The target is an archaeal cytidylate kinase: MIITISGPPGSGKSTLSKKLSSQLGMELISMGDIFRKMAEDRCMSLEEFGILASSNEEIDRKLDESQQKIAKEKDNIILESRLSGFLVDANLKIWLKASLETRAERIANRENKPVSSALDETLERSKCEAQRYLDYYNIDVSDLSVYDLVIDSAKWSPDEITEIVAKAVSYLP

The starting design is a 69-residue minibinder: MRLSDEEVRRKAAEAYLEEARQNGGSEELARRFYRNVKRRLSEYSGEDRNPLAGFTFEDFKALVRELAQ

The predicted pose of the binder on its target:
């Protein structure tokens, strides 16, 4: 069983991924985990690797390739990333959404900064990611039709979302 | 091993200077580099604090000038 949990920054995907991993007994692999392993393989600190990645688009391509490879080689995993559902073959693809305002507020609180700053950063990140996917893969990331479930994380509690997803998993072969 | 915020700031400025030596520098390039580093560090820090939080572009420029001497 391979599940992807995707969504924009501040959509609640980390909370859901952790709860679902625990409830279903599945290994959770996040984008951060992949990034940290790449840094470790190069004998670099996470920060040094982050600086290197800032001027090297090849790192983004390698992160995408790593996600696809993990999905082909591992079983019984939850893969958490912003856009993995577009690139990865999985049994269940989930998109968590929330309004831009809600996401900006969550990020601002988490990072202890003005909501306006969080909003600007979120918009810029989304724009950059959308352009990269269009350029590299000819993928329109606003087309959510590839996802099996699109769930509003502002409407449902994390526990309610976890139960909804666990029920959906129970219907899969 | 995690680097201190000061070490991260210096390494970012040094990385910019190396790129500027090879490809030419400008305020526009410096600003884009600063934004990219800050963005990248926030994307993959997960729940960790961004080591460049509170480190402005003016601070970045000042550090770049200091290291270029």
């Amino acid at each position: 069983m391979i599940i992807t949990i995707s969504g924009p920054p501040g959509s609640g995907k980390s909370t859901l991924s952790k709860k679902l991993s625990s409830q279903l007994g599945m290994e959770l692999i996040s984008m951060g985990d992949i990034f940290r392993k790449m840094a470790e393989d190069r004998c670099m600190s996470l920060e040094e690797f982050g600086i290197l990645a800032s001027s090297n688009e090849e790192i983004d391509r390698k992160l995408d390739e790593s996600q696809q490879k993990i999905a082909k080689e591992k079983d019984n995993i939850i893969l958490e990333s912003r856009l993995s559902g577009f690139l990865v073959d999985a049994n269940l693809k989930i998109w968590l959404k929330a309004s831009l305002e809600t996401r900006a507020e969550r990020i601002a609180n988490r990072e202890n900064k003005p909501v306006s700053s969080a909003l600007d950063e979120t918009l810029e990140r989304s724009k950059c990611e959308a352009q990269r996917y269009l350029d590299y893969y000819n993928i329109d990331v606003s087309d959510l039709s590839v996802y099996d479930l699109v769930i509003d994380s502002a409407k449902w509690s994390p526990d309610e979302i976890t139960e909804i997803v666990a029920k959906a998993v129970s219907y899969l072969p | 091993m995690r680097l201190s915020d000061e070490e991260v700031r210096r390494k970012a400025a040094e990385a910019y200077l190396e790129e500027a030596r090879q490809n030419g520098g400008s305020e526009e390039l410096a600003r884009r580099f600063y934004r990219n580093v800050k963005r990248r560090l926030s994307e993959y820090s997960g729940e960790d604090r961004n080591p460049l939080a509170g480190f402005t572009f003016e601070d970045f420029k000042a550090l770049v000038r200091e290291l270029a001497q």

The site is mostly helical. Target M31, F35 and L63 offer nonpolar surface beside a stretch running from E47 through G50 and A53 to S54, while D60, E121, E124 and R125 supply charge. The binder approaches with its second helix and the following loop, helped by its first helix and N-terminus. All structures and binding effects described here come from computer prediction, not from experiments. Each mutant is compared with the reference, the best design up to that point, which is initially the starting design.

The first mutant, V37Y, is predicted to bind more weakly. Binder V37, on the second helix, rests against target S54, and with tyrosine there the complex has no reliable placement. A large ring may not fit where the helices pass so closely.

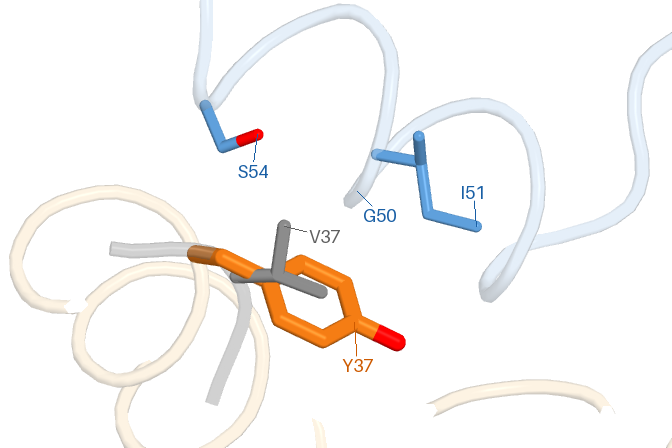
V37Y near target G50, I51 and S54, with the old side chain in gray, the new one in orange and target residues in blue. Only one of the repeated predictions is pictured each time, with dashes for its possible hydrogen bonds; some don't hold up in repeat predictions, and the text doesn't count them.

Combining V8I, E43L and E47D also underperforms in silico. In the reference, V8 of the first helix touches target E47, E43 of the second forms salt bridges with target R82 and R125, and the binder's own E47, in the loop, pairs with target K18. Leucine cannot make a salt bridge and aspartate has less reach than glutamate, but no dependable pose emerges to show which edit matters.

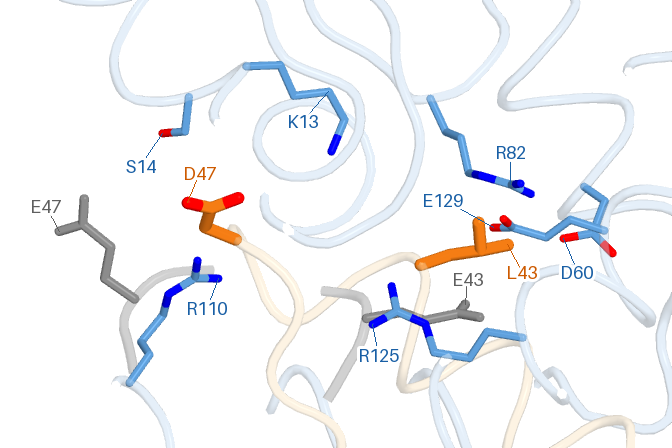
E43L and E47D, with target residues including K13, D60, R82 and R125.

With L3I, A12I and E43V, predicted binding is weaker. Binder L3 had hydrogen-bonded through its backbone to target E47, and A12 had grazed target I51. The mutant's placement is uncertain. It shares the loss of the acid at position 43 with the previous mutant, which makes that charge a suspect, though neither isolates it.

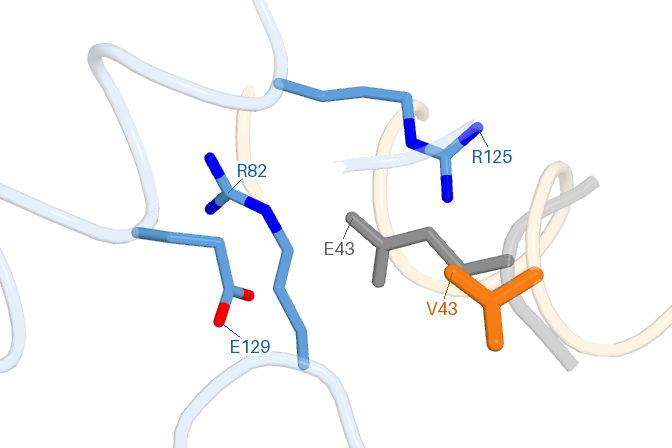
E43V beside target R82, R125 and E129.

V8L with K11R is predicted to bind more weakly too. These first-helix residues lie against target E47 and E48 respectively, with K11 forming a salt bridge. Both edits keep the chemical class while adding bulk, so shape may be the difficulty, but the pose is too doubtful to tell.

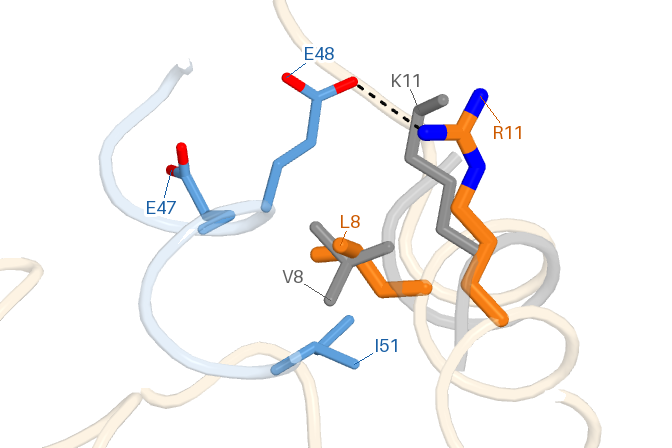
V8L and K11R near target E47, E48 and I51.

R40Y outperforms the reference in silico. On the second helix, the arginine lay over target G50 and A53, with a hydrogen bond to the A53 backbone and a salt bridge to D60. Tyrosine still covers G50 and A53, adds target F35 and S54, and hydrogen-bonds to D60. A flat ring plausibly suits the shallow surface left by glycine and alanine, while its hydroxyl keeps the acid partnered. Binder A12 now settles on target I51, and binder F33 and N36 engage target S54, as R2 and K11 lose some packing. This mutant becomes the reference.

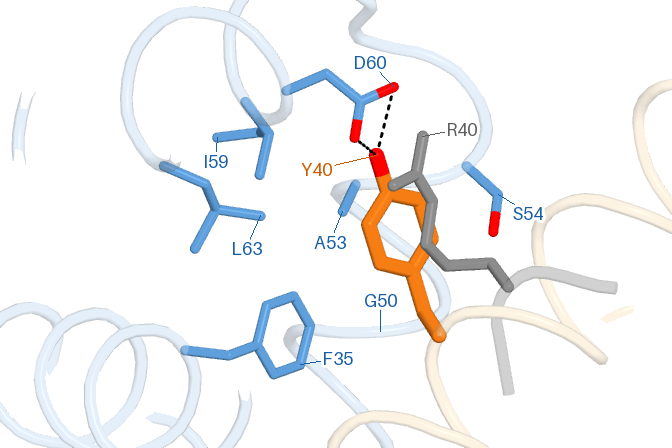
R40Y among target F35, G50, A53, S54 and D60.

Predicted binding is much weaker with A12I, L41E and R49K, and no convincing pose remains. Binder A12 had been against target I51, while L41 on the second helix packed on target E47 and loop residue R49 formed a salt bridge with it. Putting glutamate next to that acid invites repulsion, although either accompanying edit could contribute.

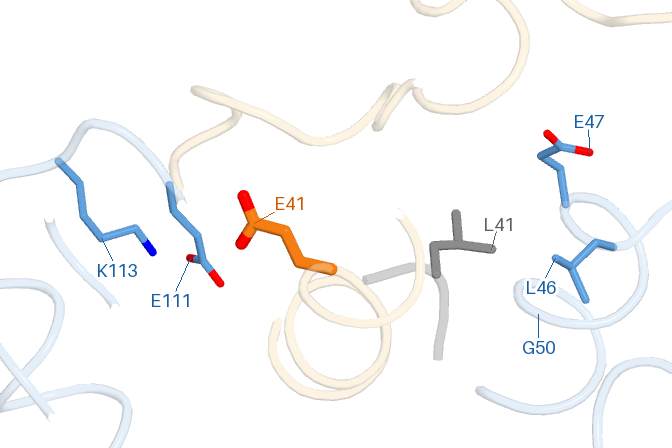
L41E laid onto the earlier design's pose, near target L46, E47 and G50.

The first-helix pair V8M and E19A underperforms badly in silico. Binder V8 had packed against target E47, whereas E19 only brushed target S55. The mutant cannot be placed with confidence. Isoleucine, leucine and methionine at position 8 have now all appeared in unfavorable combinations, hinting at limited room without proving it.

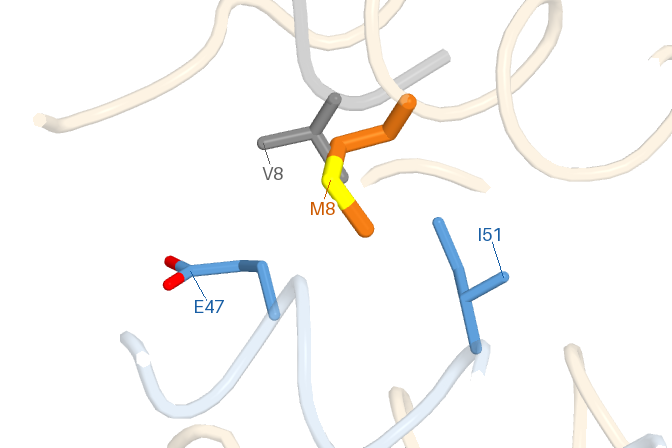
V8M beside target E47 and I51.

V37A alone is predicted to bind more weakly. In the reference, V37 makes a backbone hydrogen bond to target S54, which alanine scarcely reaches. Binder A12 and F33 lose their packing on target I51 and S54, despite new contacts from K11 and R35. Since tyrosine also fared poorly here, valine's intermediate size may be what seats the helix properly.

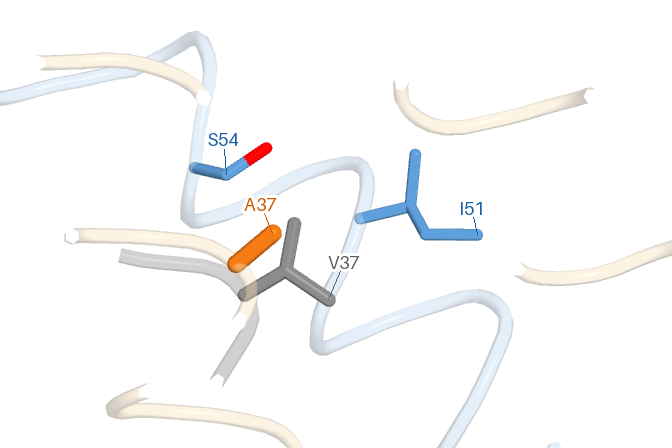
V37A near target I51 and S54.

For K11L with Y40R, predicted binding is far weaker. Binder K11 was only just touching target I51, while Y40 covered the surface from target F35 to S54 and bonded to D60. No reliable pose is found. Undoing the helpful tyrosine probably explains part of the drop, and the leucine may add to it.

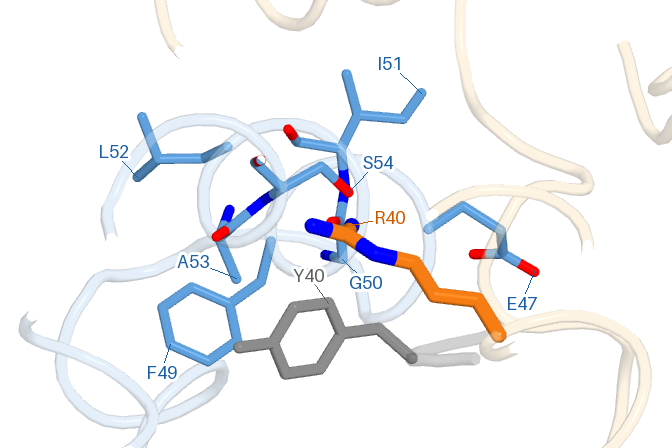
Y40R laid onto the earlier design's pose, near target G50, I51, A53 and S54.

R35Y with E43D, both on the second helix, is predicted to bind much more tightly. Binder R35 had packed on target E124 and formed a salt bridge with it. Tyrosine hydrogen-bonds to that acid and lies across E121, E124 and R125, whose long side chains offer carbon surface to a ring. The shorter D43 keeps the salt bridge to target R125, gives up R82, and no longer sits near the like charge of target E129. Binder R31 takes up a salt bridge to target E124 and, with R32, packs on target C128, while a few contacts at target S54 and L63 lapse. Either edit could drive the gain, and both enter the reference.

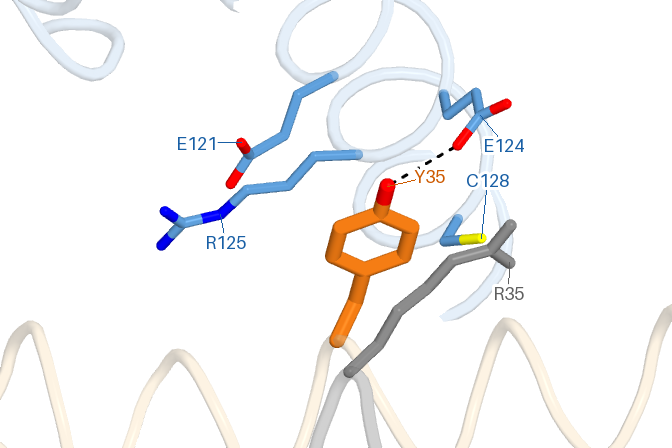
R35Y against target E121, E124, R125 and C128.

The mutant carrying Y35Q and R39K underperforms in silico. Glutamine retains only the tyrosine's packing on target R125, and binder R31 lets go of target E124 and C128. Lysine at 39 preserves the arginine's salt bridge to target D60 and avoids its closeness to target R132. The lost ring therefore seems the likelier cause, even though binder Y34 picks up target E121.

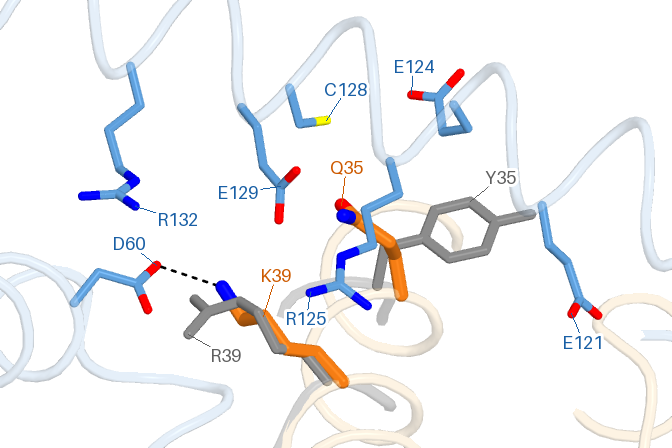
Y35Q and R39K, with target D60, E121, E124, R125 and R132.

Q22E is predicted to bind much more weakly. Neither residue at this first-helix position keeps steady contact with the target, and the only loss is binder R32's packing on target C128. The contacts do not explain so large an effect.

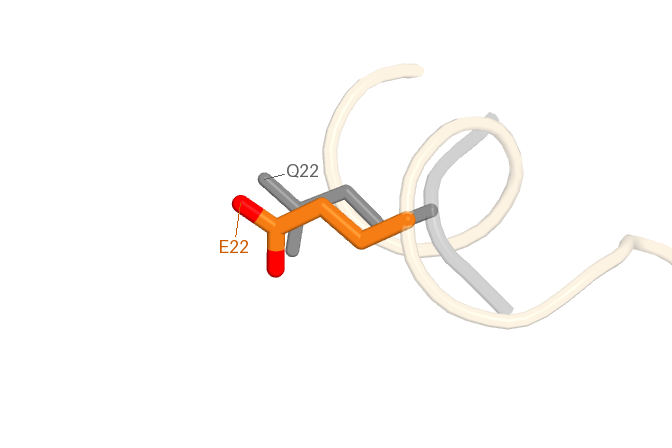
Q22E, with no target residue close enough to be drawn.

With the loop edits R2P and Y44R, predicted binding is again far weaker. Proline removes binder R2's salt bridge to target E47. Binder Y44 had rested on target M31, G32 and F35, with a backbone hydrogen bond to R36, but arginine leaves that patch for target L46 and E47. Farther away, binder Y35 and R31 lose their polar links to target E124. The new salt bridge from position 44 seems poor compensation for an aromatic contact, though the proline may share responsibility.

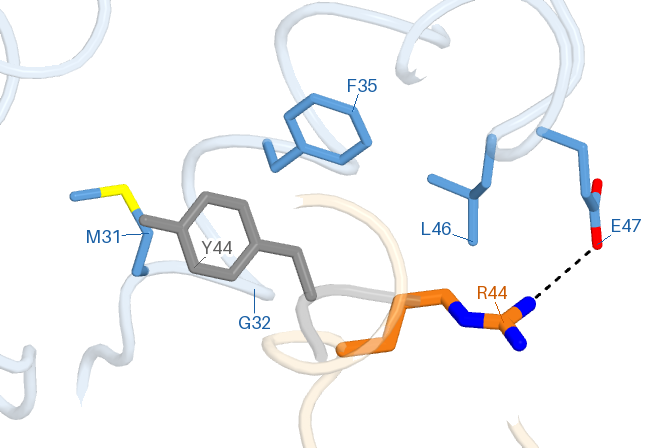
Y44R near target M31, G32, F35, L46 and E47.

Together, E19L, S42V and G46P are predicted to bind more tightly. Binder L19 skims target S55 just as the glutamate did. V42 on the second helix and P46 in the loop replace residues with no steady contact, and come lightly against target E111 and target R36 and L46, respectively. Binder N36 gains a backbone hydrogen bond to target S54, and L41 adds packing on target G50. Proline may steady the loop, but such light contacts single out no edit. All three are carried into the reference.

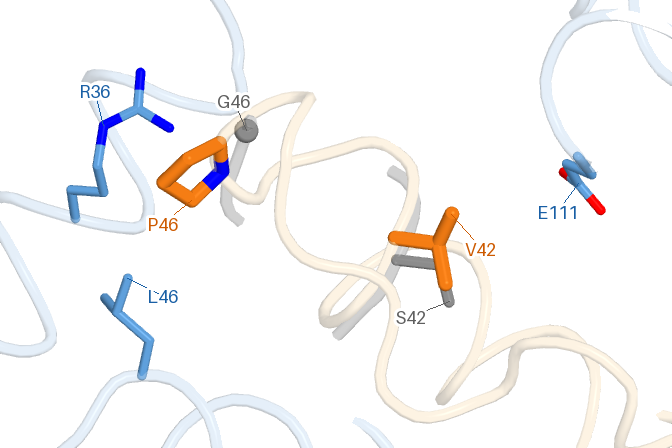
S42V and G46P near target R36, L46 and E111.

Y35R with K38R underperforms by a wide margin in silico. Arginine at 35 forms a salt bridge with target E124 and touches C128, but abandons the ring's packing on E121, E124 and R125. Binder K38 had bridged target E111 and E121, whereas R38 keeps only E111 and remains near the positive K113. Both edits thus withdraw from target E121, and binder R31 and R32 lose their salt bridges to target E124 and D135. The outcome fits a preference for tyrosine at 35 without separating it from the edit at 38.

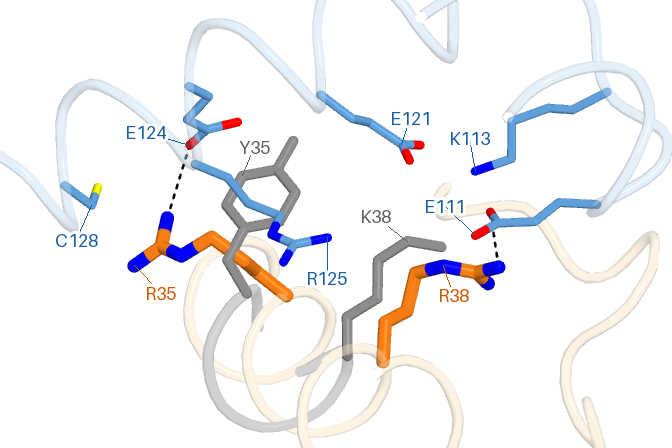
Y35R and K38R among target E111, K113, E121, E124, R125 and C128.

Y44F leaves predicted binding essentially unchanged. Phenylalanine keeps the packing on target M31, G32 and F35 and the backbone hydrogen bond to R36, while binder N36 trades its bond to target S54 for one to D60. The ring appears to do the work here, with the hydroxyl dispensable. The reference keeps its tyrosine.

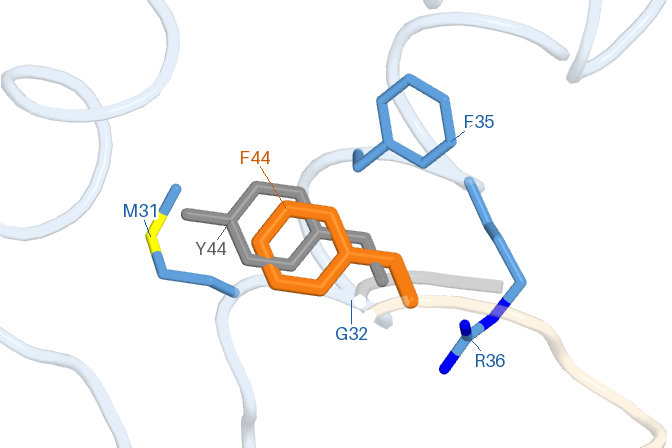
Y44F against target M31, G32, F35 and R36.

The best design overall carries E19L, R35Y, R40Y, S42V, E43D and G46P. It is predicted to bind far more tightly than the start, with a confidently modelled interface: MRLSDEEVRRKAAEAYLELARQNGGSEELARRFYYNVKRYLVDYSPEDRNPLAGFTFEDFKALVRELAQ

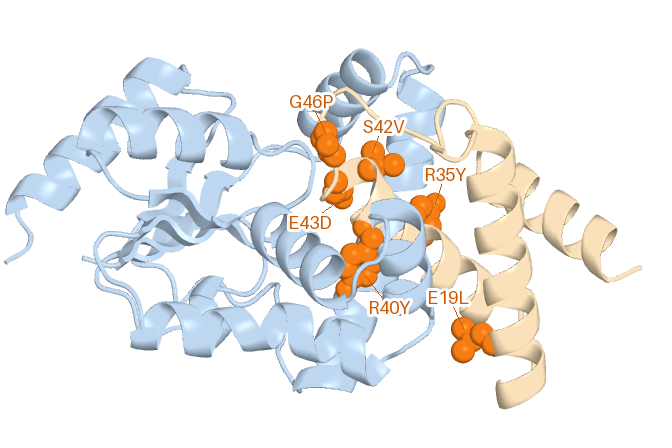
The whole final complex, with the target in pale blue, the binder in pale orange and side chains that differ from the start as orange spheres.

For this target, the predictions favor aromatic side chains along the binder's second helix and following loop. Tyrosine at 40 has the most direct support, covering target F35, G50 and A53 while hydrogen-bonding to D60. Tyrosine at 35 suits target E121, E124 and R125, although it was only ever changed alongside another position. Position 44 accepts either tyrosine or phenylalanine against target M31, G32 and F35. Near target S54, position 37 does better with valine than with alanine or tyrosine.

Around these, the favored design keeps an acid at 43 facing target R125, lysine at 38 between target E111 and E121, and arginines at 31, 32 and 39 paired with target E124, D135 and D60. The predictions argue against arginine in place of the rings and against glutamate at 22. More tentatively, since the evidence comes from combined edits, they discourage bulkier residues at 8 and 12, a nonpolar residue at 43, and an acid at 41 beside target E47.